Scientist: This site on the DUF1801 domain-containing protein from Paludibaculum mixes acidic and basic side chains with exposed loop backbone and a few hydrophobic groups. How does a nanobody satisfy all of them at once? Here are the sequences, each numbered sequentially, with no antibody scheme.

Target: MDKSTKSKSAVTSGSSAKPGSVEQWVARLSPEQQAIFAEVRDTVAQQAPAAAVLIKWGHPIWDSGGPFILFKPATHHVTLGFWHGTALPDPEGLLEGEGGSVRHIKLRVPGDLRKFPVDQWIQKVLALNAEVGDASKRK

Starting nanobody: QVQLQESGGGLVQPGGSLRLSCAASGSFSSISFMGWYRQAPGKQRELVAAIRRSGRKVYADSVKGRFTISRDNAKNTVYLQMNSLKPEDTAVYYCTALLRYDHGEYWGQGTQVTVSS

Folding the sequences together gives this model.
């Protein structure tokens, strides 16, 4: 029988990954995308020093009282997603996305993060997580 | 839809200046930011400068103090004043615009800038 051990022996897909697994995941990116990841990581560390980063649903996700940033590479850019995206201050219309509450920006080269007020967005999403908790778990 | 048309590229000596223009035309409500990228042969594309709807400006470190981005909102046009040009600035310069309300990001066809003796 070719039934692997329920293939689901990795039954925790979507749950927290061990320390170091983010590094292994990042190492498979192009050099440009690795540099973008480092810029995001540094920015989050400055704004949210207590946040953890872990692989969930196949991608790095930053979590502090709930998920708040998703790092999703594509062929020609990185999509940087924000939980509570519909509640973030965006008078300039910089956030993209439709449907639920997640909104995103696209980062094409190192340095692109500087085009966006990510510091403000991180601070707001942290405040929302503290006030209302992890919306993904309560719905 | 939106079209972006660059102009103002050309050949210039080191230390010289050029002014690039990029006009947005078509059917859209407003633009969240406009900006410039460049790509030299065999190199990765890089951000040069961007200006947000608020007027806030962003520059690559390699061009700070030499390049100035500005915008004419009435004409939906962005400008890049490039001073003290160096051979390393030689590239195709591409205009980009992000449309407000998730209408996406648009790109021009590019204009060549060549800095050579």
């Amino acid at each position: 029988m070719d039934k692997s051990t329920k293939s689901k022996s990795a039954v925790t897909s979507g749950s927290s990954a061990k320390p170091g697994s983010v590094e292994q995941w990042v190492a498979r990116l192009s050099p440009e995308q690795q540099a973008i990841f480092a810029e995001v990581r540094d920015t989050v560390a400055q704004q949210a020093p207590a946040a953890a980063v872990l692989i969930k649903w196949g991608h790095p996700i930053w979590d502090s009282g709930g998920p708040f940033i998703l790092f999703k590479p594509a062929t020609h850019h990185v999509t940087l997603g924000f939980w509570h995206g519909t509640a973030l201050p965006d008078p300039e219309g910089l956030l993209e996305g439709e449907g639920g509450s997640v909104r995103h920006i696209k980062l094409r080269v190192p340095g692109d993060l500087r085009k966006f007020p990510v510091d403000q967005w991180i601070q707001k999403v942290l405040a929302l997580n503290a006030e209302v908790g992890d919306a993904s778990k309560r719905k | 839809q939106v079209q972006l048309q660059e102009s103002g590229g050309g050949l210039v000596q080191p230390g010289g200046s050029l002014r690039l223009s990029c006009a947005a035309s078509g059917s859209f409500s407003s633009i969240s930011f406009m900006g410039w990228y460049r790509q030299a042969p065999g190199k990765q594309r890089e951000l040069v400068a961007a200006i947000r709807r608020s007027g806030r400006k962003v520059y690559a470190d390699s061009v700070k103090g030499r390049f100035t981005i500005s915008r004419d909102n009435a004409k939906n046009t962005v400008y890049l004043q490039m001073n003290s040009l160096k051979p390393e600035d030689t590239a195709v310069y591409y205009c980009t615009a992000l449309l407000r309300y998730d209408h996406g990001e648009y790109w021009g066809q590019g204009t060549q800038v060549t800095v050579s003796s």

Colleague: It has to pair charges, supply hydrogen bonds and cover nonpolar surface, mainly along the target's P91 to E96 loop and its R108 to P117 stretch. Every structure and binding effect here comes from a model, with nothing measured. Each candidate is compared with the reference, the best design so far.

Scientist: Take V to D at position 58 and Y to S at 59, in the binder's CDR2. V58 rests against the target's R114, and Y59 hydrogen-bonds to it through the backbone.

Colleague: Computed binding goes up, and this becomes the reference. D58 adds a salt bridge with R114, while S59 keeps the backbone bond. Charge pairing plausibly helps, but the pose also shifts, and neither change is tested alone.

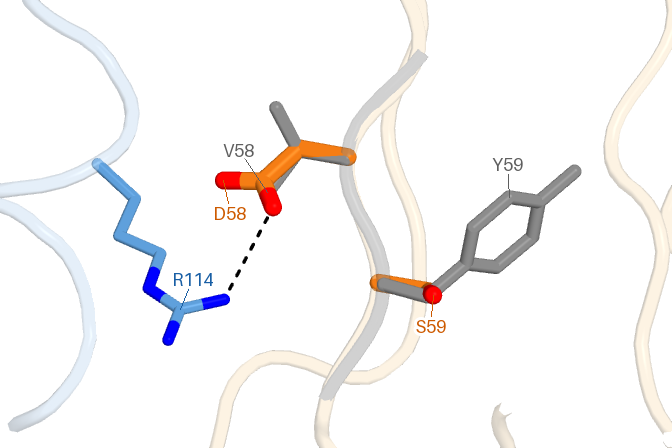
V to D at 58 and Y to S at 59 beside the target's R114, with the old binder laid onto the new pose, old side chains gray, new ones orange and target residues blue. Here and below, any dashes link polar atoms that lie close in one sampled model; the description keeps to bonds found in a majority of the models.

Scientist: What about S to K at 32, R to F at 52, D to N at 58 and L to D at 99? On the target, S32 bonds to E92, R52 to the backbone of R114 through F116, and D58 pairs with R114. L99 grazes L94.

Colleague: The predicted effect is strongly negative, with no reliable placement of the binder. Phenylalanine cannot replace arginine's hydrogen bonds, and asparagine gives up a salt bridge, so either could contribute.

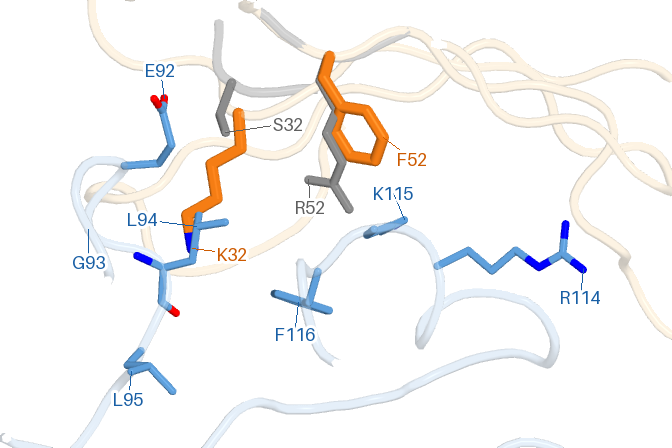
R to F at 52 and S to K at 32, laid onto the earlier pose, near the target's E92 to L95 and R114 to F116.

Scientist: Suppose we change R to T at 52, L to M at 98, Y to S at 101 and H to D at 103. R52 has those backbone bonds. In CDR3, L98 meets the target's K115 and F116, Y101 binds along P91 to G93, and H103 touches G93, L94 and E96.

Colleague: Computed binding goes down sharply, and the pose is uncertain. Threonine probably lacks arginine's reach, and D103 would bring a negative charge near the target's E96, though the blame cannot be divided.

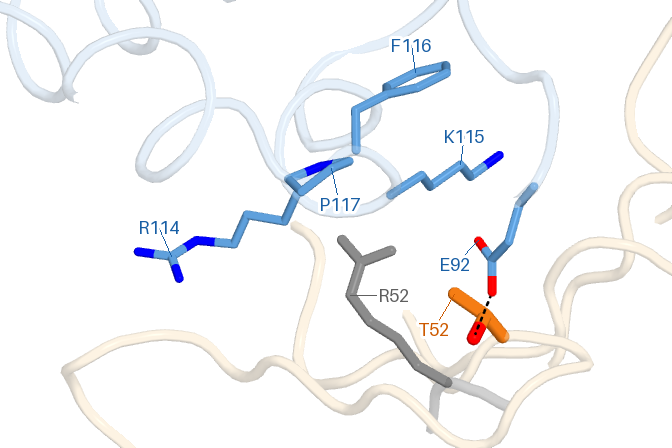
R to T at 52, with the target's E92 and R114 to P117.

Scientist: And R to L at 53 with T to V at 96? R53 forms a salt bridge with the target's E92, and T96 hydrogen-bonds to its K115.

Colleague: The predicted effect is large and negative, leaving no dependable pose. Valine is about threonine's size but has no hydroxyl, and leucine has no charge. Losing these polar contacts together may be the cost.

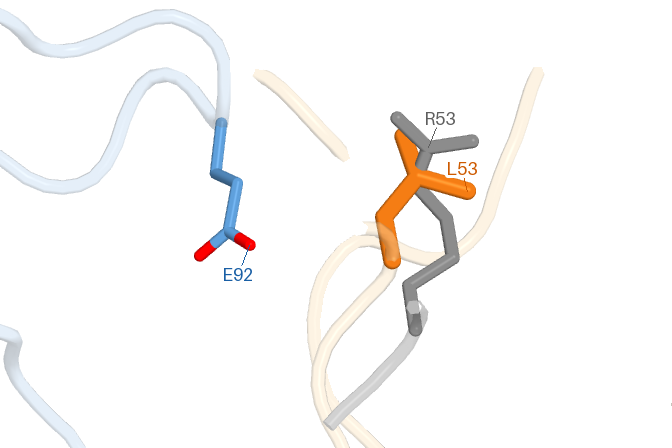
R to L at 53 beside the target's E92.

Scientist: What does R to K at 53 do alone, given that salt bridge to E92?

Colleague: Computed binding stays about level, so the reference stands. Lysine keeps the bridge, suggesting that either positive side chain serves here, although the binder's Q44 and Y101 lose hydrogen bonds to target backbone.

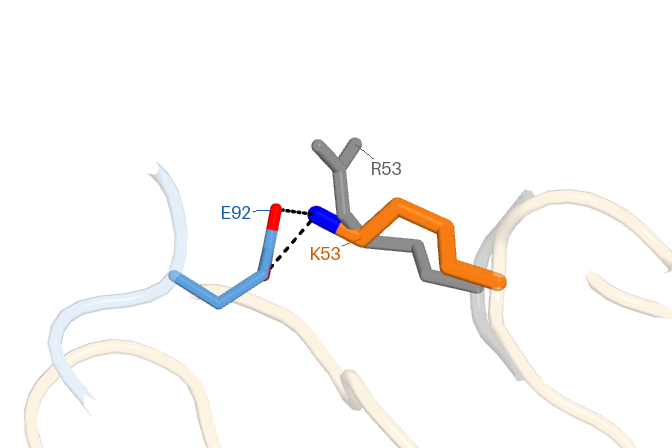
R to K at 53 beside the target's E92.

Scientist: Consider S to D at 59, T to P at 96, R to D at 100 and E to G at 105. S59 and T96 bond to the target's R114 and K115. R100 pairs with E92 and bonds to P91's backbone, while E105 pairs with R108.

Colleague: Computed binding goes down steeply, and the model cannot settle on a complex. D100 would put acid against acid, glycine cannot form a salt bridge, and proline may distort the base of CDR3. Any of these could matter.

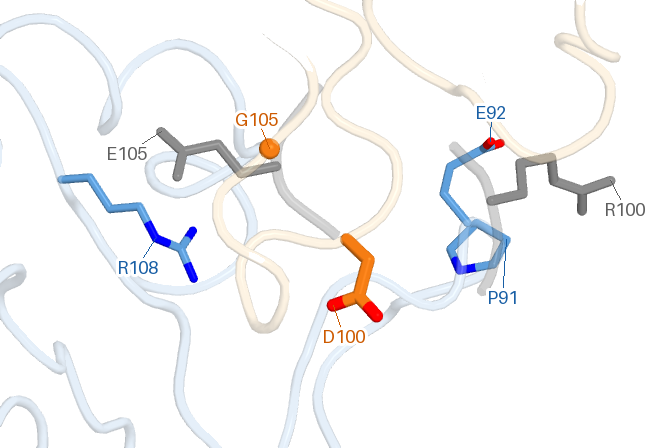
R to D at 100 and E to G at 105, laid onto the earlier pose, with the target's P91, E92 and R108.

Scientist: How about F to Y at 33, R to D at 56, L to I at 98 and H to S at 103? F33, in CDR1, lies against the target's K115, and R56 pairs with D119. L98 meets K115 and F116, and H103 sits along G93, L94 and E96.

Colleague: The predicted effect is heavily negative, with no trustworthy pose. D56 might repel D119, and serine would cover less of the loop than histidine, but no single cause is isolated.

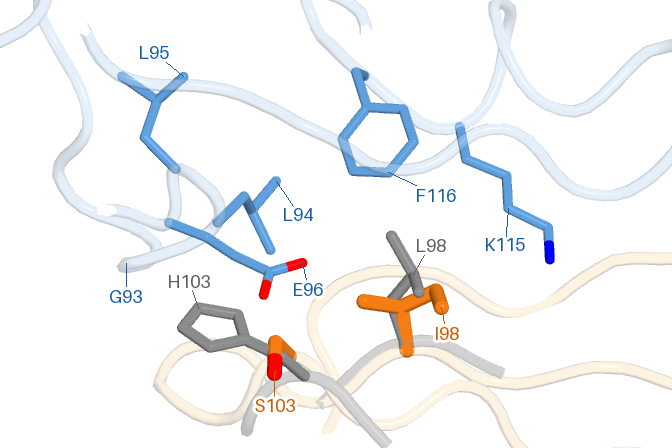
H to S at 103 and L to I at 98, laid onto the earlier pose, with the target's G93 to E96, K115 and F116.

Scientist: Take F to Y at 33, R to S at 56, D to Y at 58 and Y to S at 101. The old residues contact, respectively, the target's K115, D119, R114 and P91 to G93.

Colleague: The predicted effect is positive, and all these changes enter the reference. In a shifted pose, Y33 touches L94, K115 and F116 and hydrogen-bonds to K115. Y58 lies against R114, while neither serine keeps a steady target contact. Credit cannot be assigned, but the salt bridges from 56 and 58 appear dispensable in this combination.

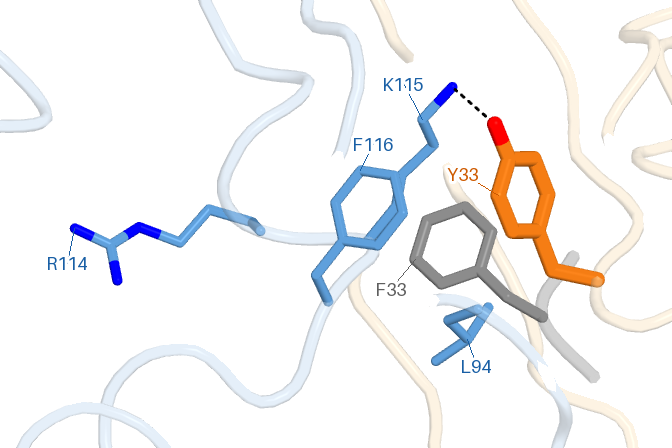
F to Y at 33, with the target's L94 and R114 to F116.

Scientist: Then Y to V at 33 alone? That tyrosine touches the target's L94 and F116 and bonds to K115.

Colleague: Computed binding goes up, making this the reference. V33 touches only K115, but the binder's L98 gains contact with F116. A smaller side chain may let its neighbors seat better, so more contacts from one residue need not mean a better interface.

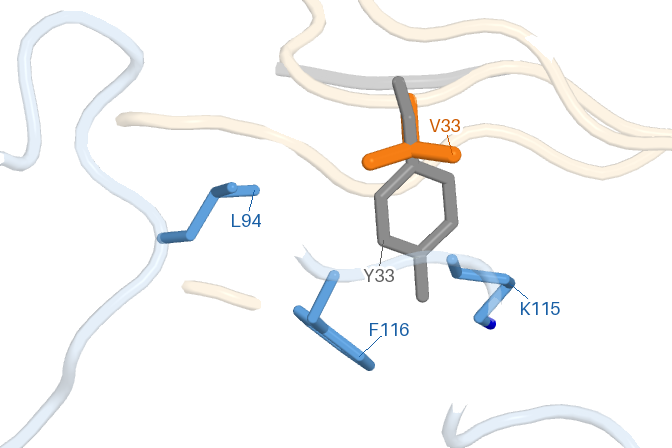
Y to V at 33, with the target's L94, K115 and F116.

Scientist: What of A to R at 50 and Y to T at 58? A50 sits against the target's K115, and Y58 against R114.

Colleague: Down goes computed binding, by a wide margin, and no pose is convincing. Arginine would probably crowd and repel K115, while threonine offers R114 less surface.

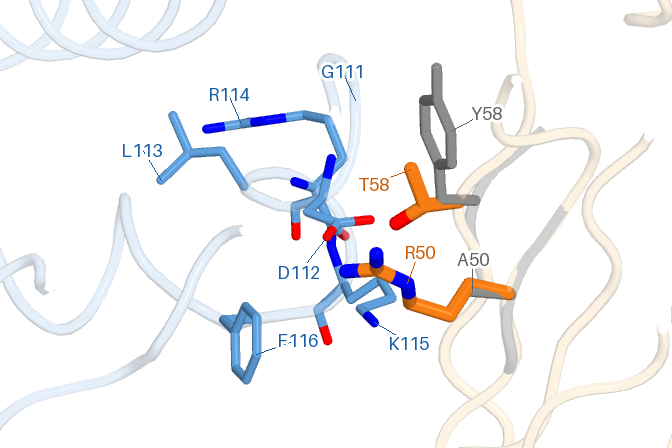
A to R at 50 and Y to T at 58, laid onto the earlier pose, with the target's G111 to F116.

Scientist: And V to F at 33, where valine contacts the target's K115?

Colleague: The predicted effect is strongly negative, even though the starting nanobody has phenylalanine there. The ring reaches L94, K115 and F116, but the binder's A50 loses K115 and R53 loses its backbone bond to E92. Valine beats both aromatics in this background, which suggests crowding, though the contacts do not explain the size of the drop.

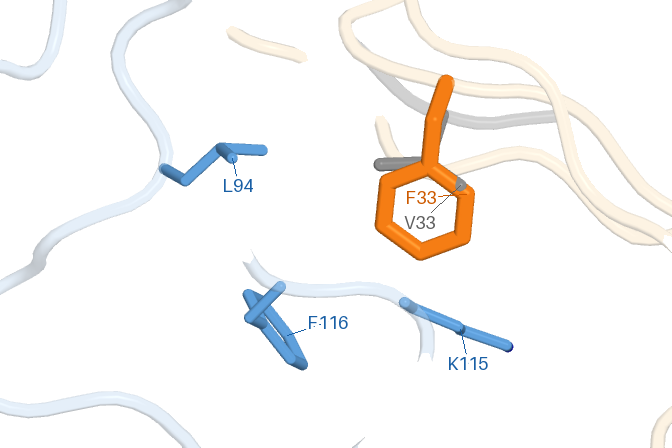
V to F at 33, with the target's L94, K115 and F116.

Scientist: Consider R to Y at 53, Y to R at 58, H to N at 103 and E to Q at 105. R53's backbone bonds to the target's E92, and Y58 meets R114. H103 runs along G93 to E96, and E105 pairs with R108 and K115.

Colleague: Computed binding goes down a long way, with the binder's placement unresolved. Glutamine would forfeit the salt bridges and R58 would face another arginine, both plausible contributors.

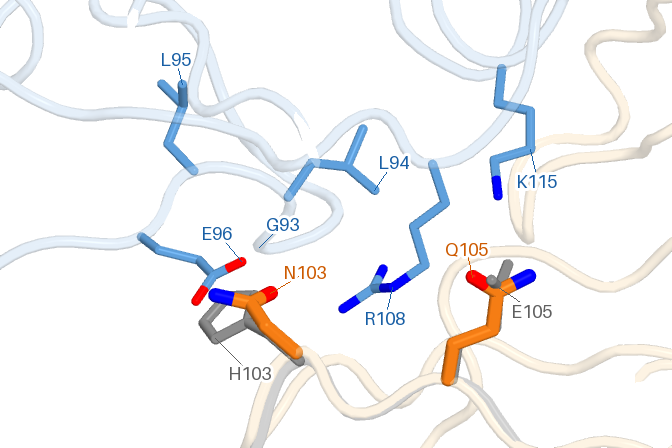
H to N at 103 and E to Q at 105, laid onto the earlier pose, with the target's G93 to E96, R108 and K115.

Scientist: What about H to V at 103 alone? Histidine bonds to the backbone of the target's G93 and L95 and lies against L94 through E96.

Colleague: That has a large negative predicted effect. V103 makes no lasting target contact. The binder's S101 picks up contacts with the loop, but R100 loses its bonds to the P91 and E92 backbone. Histidine seems to anchor CDR3 through a flat, hydrogen-bonding ring that valine cannot imitate.

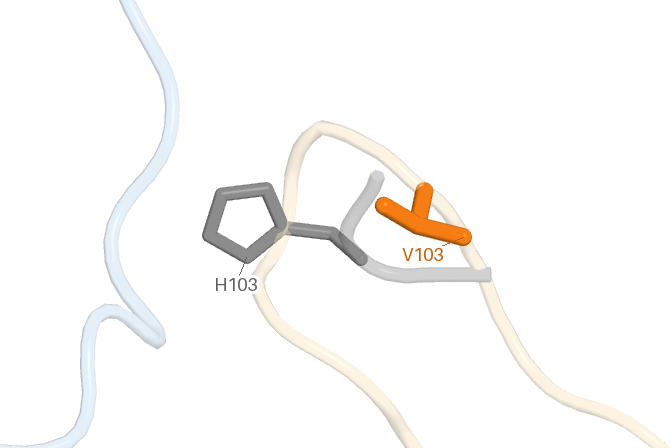
H to V at 103, with the old binder laid onto the new pose and no target residue near enough to draw.

Scientist: Suppose we change R to Q at 53, S to H at 54, Y to I at 58 and L to E at 98. R53 and S54 bond to the target's E92, Y58 meets R114, and L98 meets F116.

Colleague: Computed binding goes down markedly, and no clear pose emerges. A glutamate against the nonpolar F116 is one suspect, but the accompanying changes prevent a verdict.

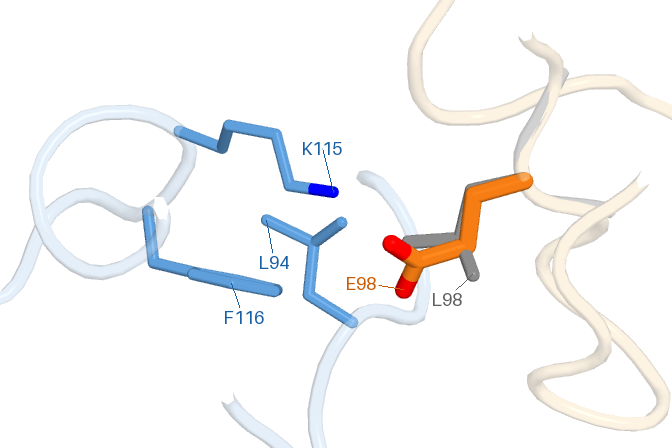
L to E at 98, laid onto the earlier pose, with the target's L94, K115 and F116.

Scientist: How about A to L at 50, R to E at 52, S to G at 54 and R to H at 100? A50 touches the target's K115. R52 pairs with E92, touches P117 and bonds to K115's backbone. S54 bonds to E92, and R100 to the P91 and E92 backbone.

Colleague: The predicted effect is severely negative, and the complex is poorly defined. E52 would turn attraction to E92 into repulsion, and leucine may crowd K115, though neither is isolated.

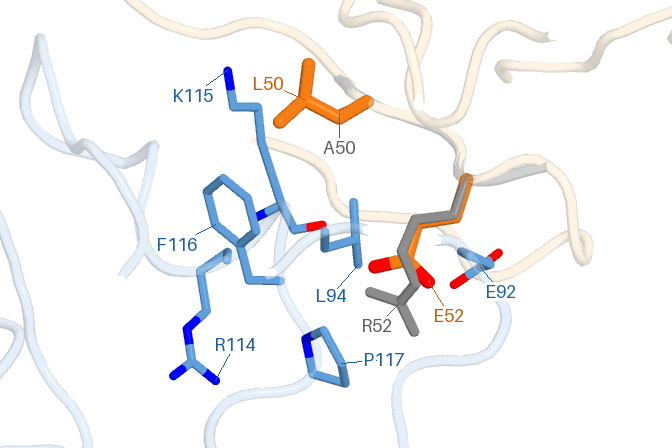
R to E at 52 and A to L at 50, laid onto the earlier pose, with the target's E92, L94 and R114 to P117.

Scientist: And S to R at 54 with Y to F at 58? S54 bonds to the target's E92 through side chain and backbone, and Y58 rests on R114.

Colleague: Computed binding is essentially unchanged, so the reference stays. R54 keeps the backbone bond and lies against P91 and E92, while R53 loses its bond to E92. F58 still meets R114, suggesting that tyrosine's hydroxyl matters little.

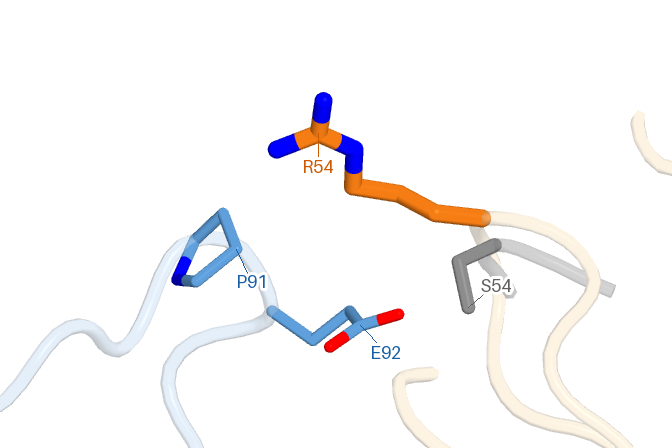
S to R at 54, with the target's P91 and E92.

Scientist: Which design comes out best overall?

Colleague: The one with V33, S56, Y58, S59 and S101. Its computed binding is far above the start's, and its interface is confidently predicted.

Its sequence: QVQLQESGGGLVQPGGSLRLSCAASGSFSSISVMGWYRQAPGKQRELVAAIRRSGSKYSADSVKGRFTISRDNAKNTVYLQMNSLKPEDTAVYYCTALLRSDHGEYWGQGTQVTVSS

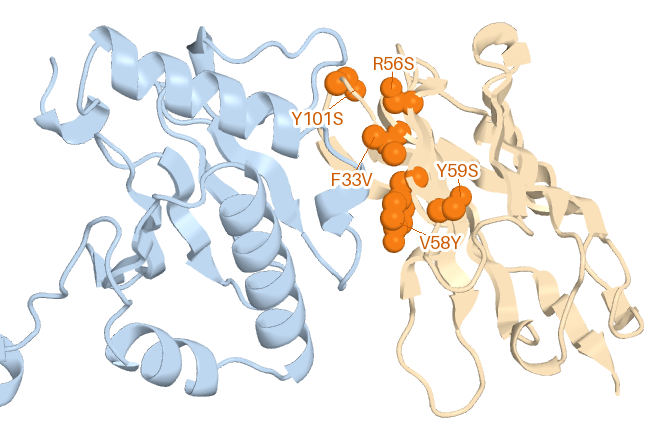
The whole final complex, with the target pale blue, the binder pale orange and side chains that differ from the start as orange spheres.

Scientist: So what does this target want from a binder?

Colleague: The predictions favor hydrogen-bond donors and positive charge around the target's P91 to E96 loop, supplied by the binder's S32, R52, S54, R100 and H103. Around the target's K115 they favor compact side chains at binder positions 33 and 50, alongside the framework's Y37 and L47. The binder's L98 gives F116 a nonpolar partner, E105 pairs with R108 and K115, and a ring at 58 suits R114. Single changes support valine at 33 and histidine at 103 most directly, and show that 53 tolerates lysine. In this pose, the predictions argue against an aromatic at 33 or valine at 103. Less certainly, since those changes come in groups, they discourage acids near E92 or F116, bulk at 50 and loss of the charge at 105.